Side-chain swaps in a minibinder against a Stenotrophomonas helix-turn-helix protein

The target was a helix-turn-helix domain-containing protein from Stenotrophomonas.

Target sequence: MPQPKTPATVYGKRLRSARVAKGWTQAQLAERIGMVDSVSGATRVSRYETGTHDPDPATAEALAEALGLPVAYFHATSDVLAEIILVVSQLPASKQRAALERIRELSPKKKEGMTQWD

Starting binder sequence: SMSKEELLRRLQEGIEEAKRKGLDKTVVAFGEVILSLAKKGRYDEAEEKVEDLHDYVQGLSENPKVSPEAVKDAFALVRIAYDVVQELKAQ

Co-folded model of the target and the binder:
């Protein structure tokens, strides 16, 4: 019996986490992006998640749209960054600006020194 | 060892059991694709599809809406499909 595959890429890990958070099977995600054959569609999503295949840009965009996440989420190299992108992406633009200002306050020396960086 | 017809019947019976248990329709569909390929003697393609089914069922195990019993039963079909295809290839 072959060993089960785990995500080998950041993209695949993020895709699987997002799909699982929605409570969808791989077949259900594939259906939402217009893949009509459930076996073929589930196979493609599984291979994107394990890193065996990469989605083309149009497919990656469709996956992000179906999951309600910005494409940037799927490329976040740390789990904390991924969660920040997730939470902030759901805010209106004015609240995103407010969030940015609060994040900048965590680096007060960097805030005063920005104009002196060479 | 089992004949080709006996091996195919074993896989067919596993698929029918999965249907009776109400397993995920895509799991059943994977089984039917594997059976079709095996009937046509396309064993390398059938083997690849068994691996795809295994990956799919692993994905189901991570879904909190899928019961542990449904996952166990889905893996049982994976095992049957794997064993049947491997034995067909060995002939």
């Amino acid at each position: 019996m072959p060993q089960p595959k785990t995500p080998a890429t950041v993209y695949g890990k993020r895709l699987r986490s997002a799909r699982v958070a929605k409570g969808w099977t791989q077949a259900q995600l594939a259906e939402r992006i217009g893949m009509v054959d459930s076996v073929s569609g589930a196979t493609r999503v599984s291979r994107y998640e394990t890193g065996t295949h990469d989605p083309d840009p149009a497919t990656a965009e469709a996956l992000a749209e179906a999951l309600g996440l910005p494409v940037a989420y799927f490329h976040a190299t740390s789990d904390v960054l991924a969660e920040i992108i997730l939470v902030v992406s759901q805010l209106p633009a004015s609240k995103q600006r407010a969030a940015l200002e609060r994040i900048r306050e965590l680096s007060p020396k960097k805030k005063e020194g920005m104009t002196q960086w060479d | 060892s089992m004949s080709k017809e006996e091996l195919l019947r074993r896989l067919q019976e596993g698929i029918e059991e999965a249907k009776r248990k109400g397993l995920d329709k895509t799991v059943v569909a994977f089984g039917e694709v594997i059976l079709s390929l095996a009937k046509k003697g396309r064993y390398d393609e059938a083997e690849e599809k068994v691996e795809d089914l295994h990956d799919y069922v692993q994905g189901l195990s991570e879904n909190p809406k899928v019961s542990p019993e449904a996952v166990k039963d889905a893996f049982a079909l994976v095992r049957i499909a794997y064993d049947v295809v491997q034995e067909l290839k060995a002939q």

All structures and effects described here were computed, and none was confirmed by experiment.

Step 1 combined E48T and K49R in the binder's third helix. E48 had formed a salt bridge with target R47, while K49 grazed target V39 and T43. The pair was predicted to be tolerated, and the starting design remained the running best. T48 hardly reached R47, and R49 put a positive charge near it, so this salt bridge appeared dispensable.

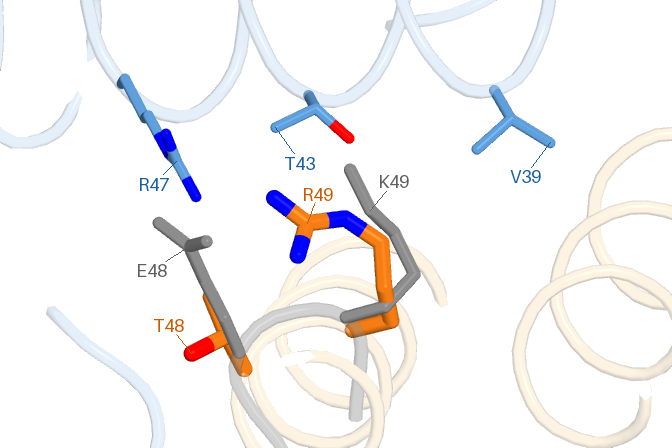
E48T and K49R with target V39, T43 and R47; old side chains are gray, new ones orange and target residues blue. In every panel, a dashed line is a polar contact in that particular model; the text goes by what most predictions agree on, which may be fewer bonds.

Step 2 paired E62Q in the third helix with K65F in the following loop. E62 had packed against target R16 and formed a salt bridge with it, and K65 had rested on target G23. The variant was predicted to bind far worse. It had no reliable modelled placement on the target. Losing the charge opposite R16 may have mattered, but the two swaps could not be separated.

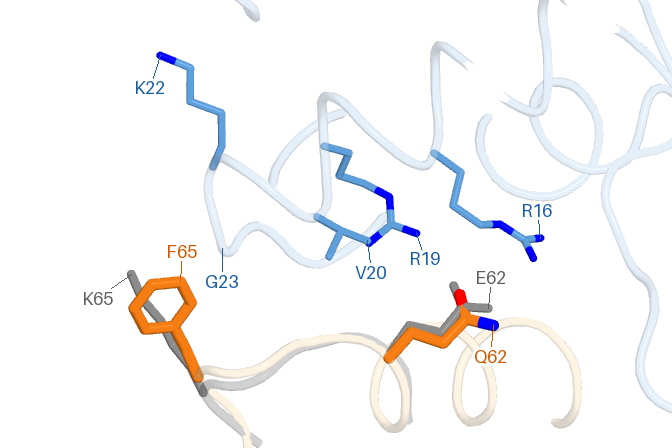
E62Q and K65F with target R16, R19, V20, K22 and G23.

Step 3 made the swap F30Y in the second helix, where F30 lay against target V39 and A42. Predicted binding was essentially unchanged, and the swap was not kept. Y30 preserved that packing and hydrogen bonded to target T43, including its backbone. The new bonds may only have repaid the cost of taking a hydroxyl out of water.

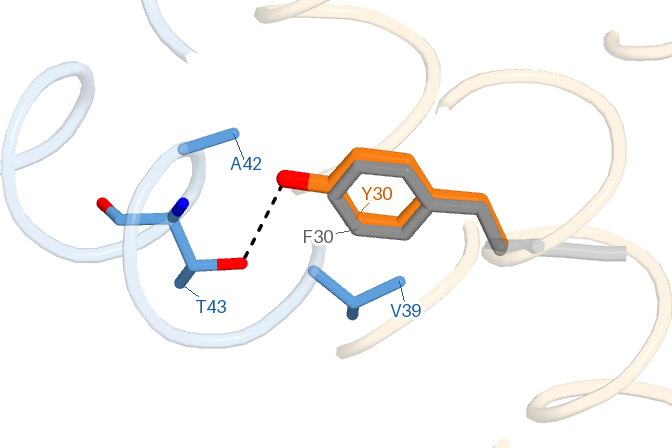
F30Y with target V39, A42 and T43.

Step 4 tried F30W, again replacing the ring that sat on target V39 and A42. This was predicted to destabilize the complex severely. No dependable bound structure emerged. Since phenylalanine and tyrosine both fitted, the larger indole was probably too bulky for the site.

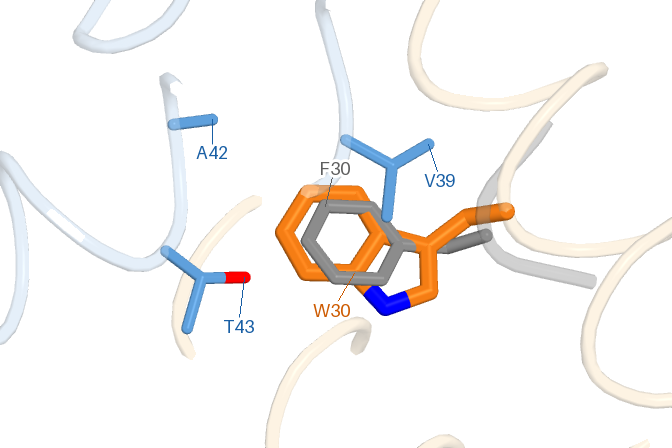
F30W with target V39, A42 and T43.

Step 5 joined A29V in the second helix to E62F. A29 had only brushed target S38 and V39, whereas E62 held its salt bridge to target R16. The combination was predicted to be highly damaging. The binder's position became uncertain, leaving no contacts to interpret. Removal of the acid at 62 was shared with step 2, although the branched valine could also have contributed.

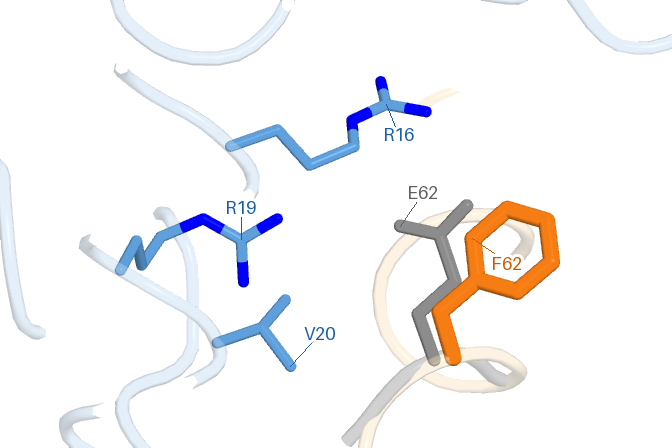
E62F with target R16, R19 and V20, the variant laid onto the earlier design's pose.

Step 6 introduced R79Y in the fourth helix, where R79 packed against target M1. The swap was predicted to be neutral and was set aside. Y79 also packed on M1, while binder H54 lost its hydrogen bond to the backbone of target P2. Neither the arginine nor that bond seemed essential.

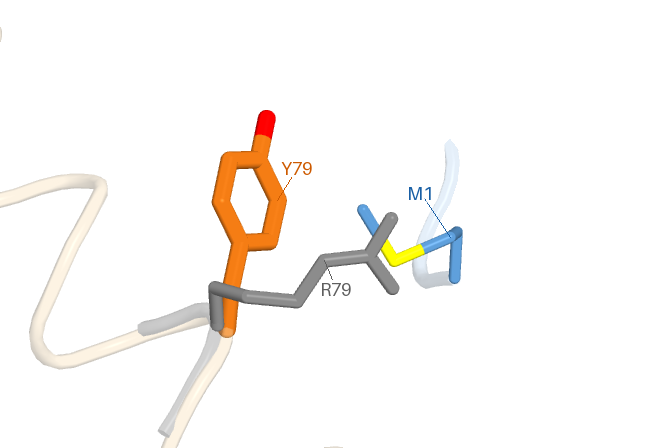
R79Y with target M1.

Step 7 combined E62I and R79E, replacing the binder's partners for target R16 and M1, respectively. Much weaker binding was predicted. The variant could not be placed with confidence. Loss of the salt bridge to R16 was again a plausible cause, though the charge reversal at 79 was never tested alone.

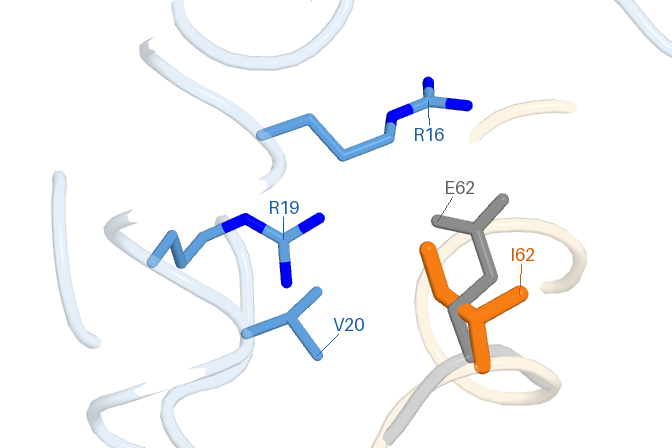
E62I with target R16, R19 and V20.

Step 8 made E62Y on its own, exchanging the acid that paired with target R16 for an aromatic ring. This design was predicted to bind worse than the running best. Y62 still packed against R16 but could form no salt bridge. With no second swap involved, this was more direct evidence that packing did not substitute for negative charge here.

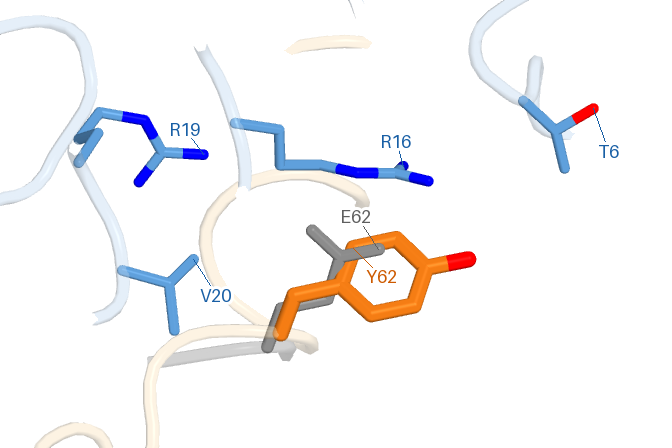
E62Y with target T6, R16, R19 and V20.

Step 9 introduced G59D in the third helix, at a glycine that had made only glancing contact with target R19 and Q26. The swap was predicted to be advantageous, and the variant became the running best. D59 formed salt bridges with target R16 and R19 and packed on Q26, while binder E51 gained contact with target P2. Pairing with the arginines evidently outweighed any repulsion from nearby target E49. Replacing glycine may also have steadied the helix.

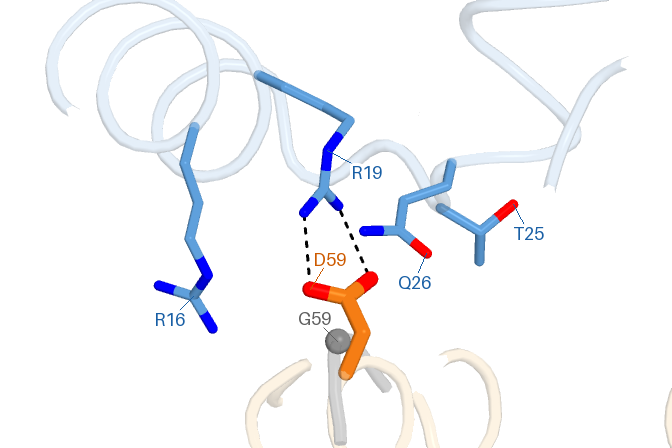
G59D with target R16, R19, T25 and Q26.

Step 10 paired R9Q with R79K. R9, in the first helix, had no persistent contact with the target, and R79 now only skimmed target M1. Both swaps together were predicted to be tolerated, without displacing the running best. Neither Q9 nor K79 engaged the target consistently, so there was probably little to gain or lose.

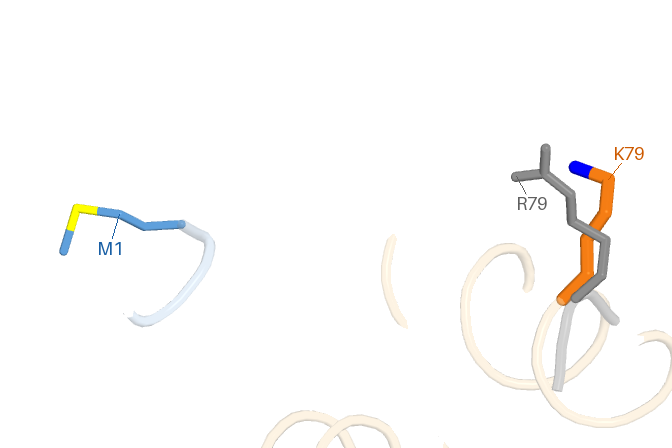
R79K with target M1.

Step 11 tested K49F, removing a binder lysine that lay close to the like charge of target R47. The complex was predicted to be strongly destabilized. F49 packed on target V39 and T43, and binder D55 gained a salt bridge to target R16 and hydrogen bonds to Q26 and S46. However, binder T26, E51 and Q58 lost their packing on target A27, P2 and P4, respectively. The ring may have shifted the binder into a poorer fit overall, despite the new contacts.

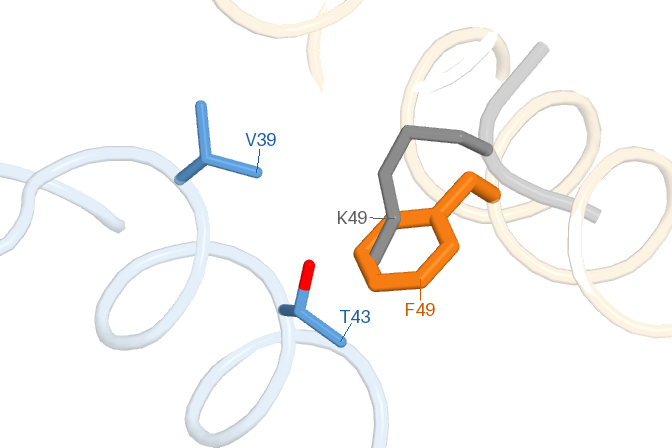
K49F with target V39 and T43.

Step 12 made I34T at a second-helix position with no lasting target contact. No appreciable change in binding was predicted, and the swap was dropped. T34 likewise stayed clear of the target. Binder Y56 gained a hydrogen bond to target T25, and binder K49 no longer approached target R47, but these indirect adjustments apparently mattered little.

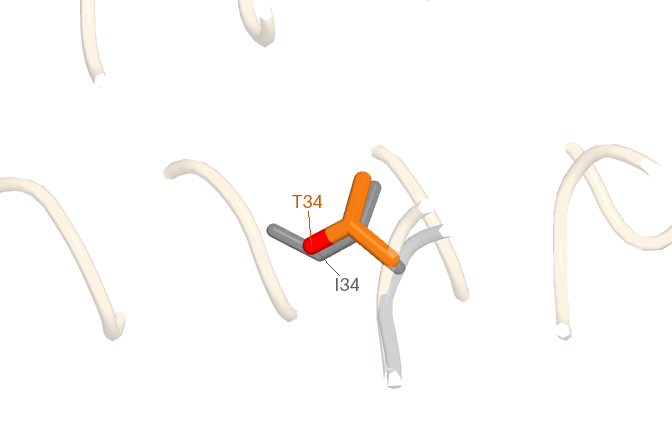
I34T, with no target residue close enough to be drawn.

Step 13 combined E62D and R79L. E62 had been salt bridged to target R16, and R79 had lightly touched target M1. The pair was predicted to be tolerated, and the running best stood. D62 retained the salt bridge, and L79 remained at the fringe of M1. With D59 present, at least, position 62 seemed to need the acid more than a particular length.

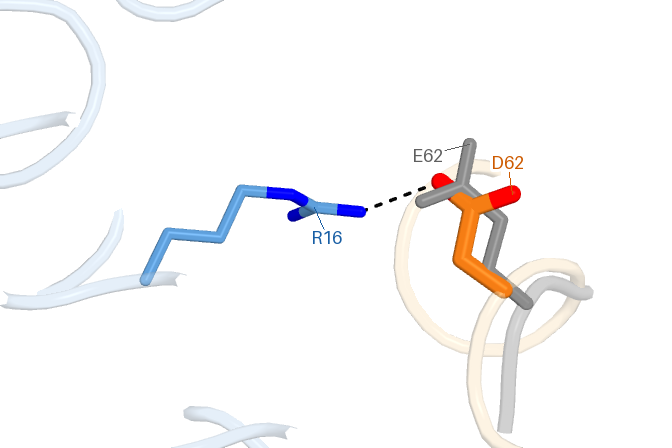
E62D with target R16.

Step 14 introduced Y82D in the fourth helix, where the tyrosine packed on target M1 and P2. Predicted binding stayed about level, and the swap was not adopted. D82 made no consistent target contact, and binder E51 and H54 lost their packing on target P2 and Q3, respectively. This edge of the interface appeared forgiving, although the contacts did not explain why.

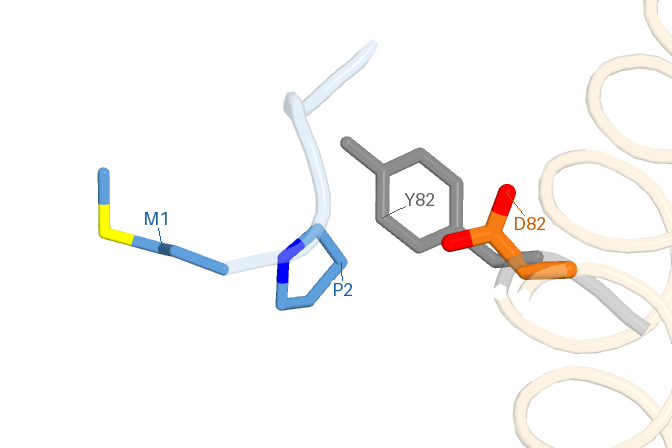
Y82D with target M1 and P2.

Step 15 changed adjacent residues with A29K and F30S. A29 had grazed target S38 and V39, and F30 had covered target V39 and A42. Together they were predicted to be damaging. K29 formed a salt bridge with target D37, and binder K29, S30 and T26 all packed on V39. However, S30 missed A42, while binder V33 lost V39 and binder D52 lost its packing on target T43. The salt bridge probably could not make up for the missing ring, though neither swap was isolated.

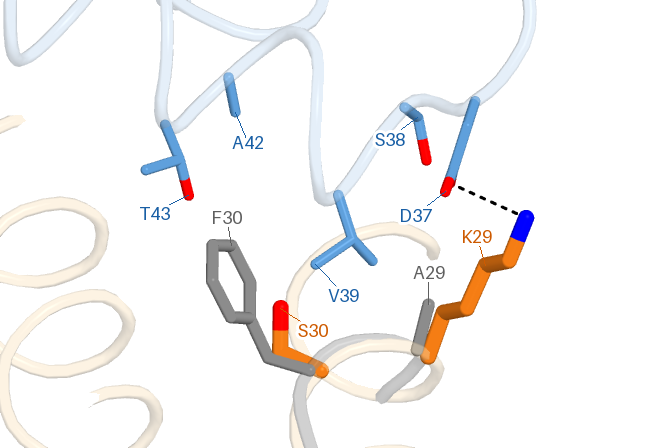
A29K and F30S with target D37, S38, V39, A42 and T43.

Step 16 paired Y56H with R79I. Y56, in the third helix, had packed across target T25, Q26, A27 and A42, while R79 was marginal to target M1. The variant was predicted to bind much worse. H56 only brushed Q26, A27 and A42, whereas I79 packed on M1. Because position 79 had accepted tyrosine, lysine and leucine, the smaller, more polar ring at 56 was the likelier cause, although it was not tested alone.

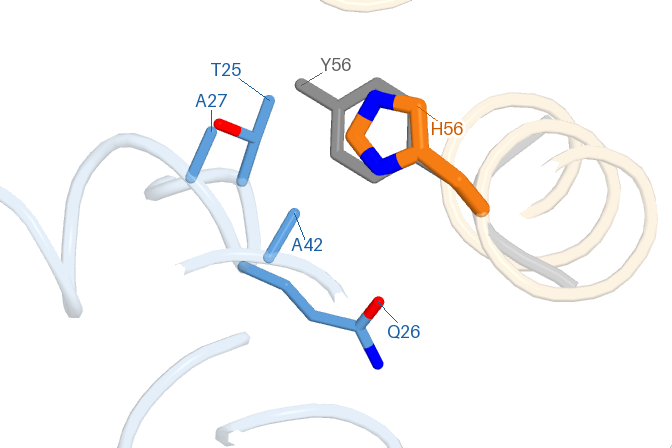
Y56H with target T25, Q26, A27 and A42.

Step 17 combined H54F in the third helix with N63D in the following loop. H54 had lain along target M1 through P4 and hydrogen bonded to the P2 backbone, while N63 barely reached target G23, W24 and T25. The pair was predicted to stabilize the complex and joined G59D in the running best. F54 kept the packing without the hydrogen bond, and D63 had no regular target contact. Binder K65 gained a hydrogen bond to the G23 backbone, and binder Y56 lost its packing on T25. A nonpolar ring may have suited the methionine and prolines better, or the loop may have settled more favorably; the credit could not be divided.

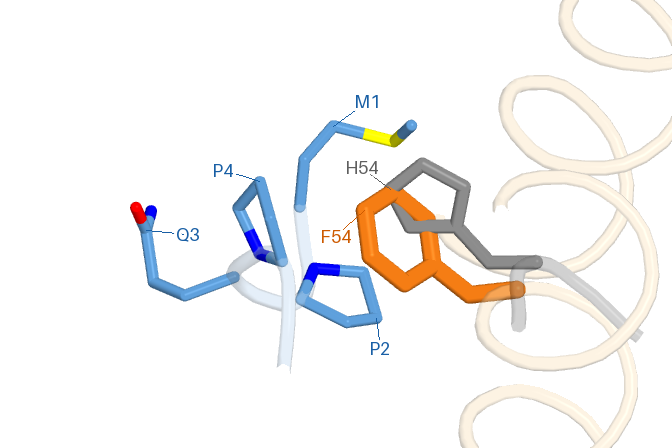
H54F with target M1, P2, Q3 and P4.

Step 18 made D55T and D59E in the third helix. D55 had formed a salt bridge with target K5, and D59 had bridged target R16 and R19 while packing on Q26. Binding was predicted to weaken, so the running best was retained. E59 kept both arginine partners and remained near target E49, but T55 only grazed target K5 and S46. The lost salt bridge to K5 was the more evident explanation, although the longer acid at 59 might also have fitted less well.

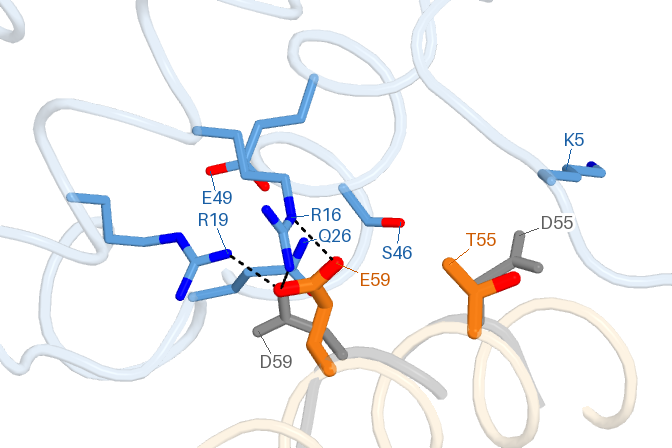
D55T and D59E with target K5, R16, R19, Q26, S46 and E49.

The best design overall came from step 17 and carried H54F, G59D and N63D. It was predicted to bind far better than the starting design, with a confidently modelled interface.

Final binder sequence: SMSKEELLRRLQEGIEEAKRKGLDKTVVAFGEVILSLAKKGRYDEAEEKVEDLFDYVQDLSEDPKVSPEAVKDAFALVRIAYDVVQELKAQ

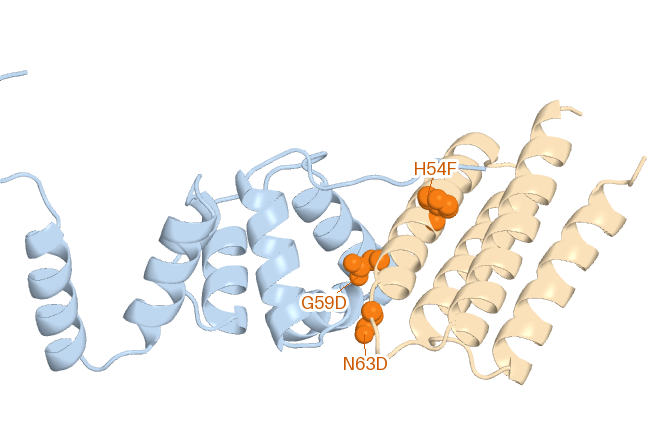
The whole final complex, with the target pale blue, the binder pale orange and side chains that differ from the start as orange spheres.

The predictions favored acids along the binder's third helix, facing the target's basic residues. The clearest cases were D59, opposite target R16 and R19, and glutamate or aspartate at 62, opposite R16. The case for D55, opposite target K5, rested on a paired swap. Binder D52 paired with target R47 but was never varied, and the bridge from binder E48 appeared optional.

They also favored well-fitted aromatic rings on the binder: phenylalanine or tyrosine at 30 against target V39 and A42, tyrosine at 56 across target Q26, A27 and A42, and phenylalanine at 54 along target M1 through P4, the last supported only together with N63D. Binder positions 9, 34, 79 and 82 accepted substitutions with little predicted effect. The changes to avoid were an uncharged residue at 62, tryptophan at 30, phenylalanine at 49 and, on evidence from paired swaps, smaller polar side chains in place of the rings at 30 and 56.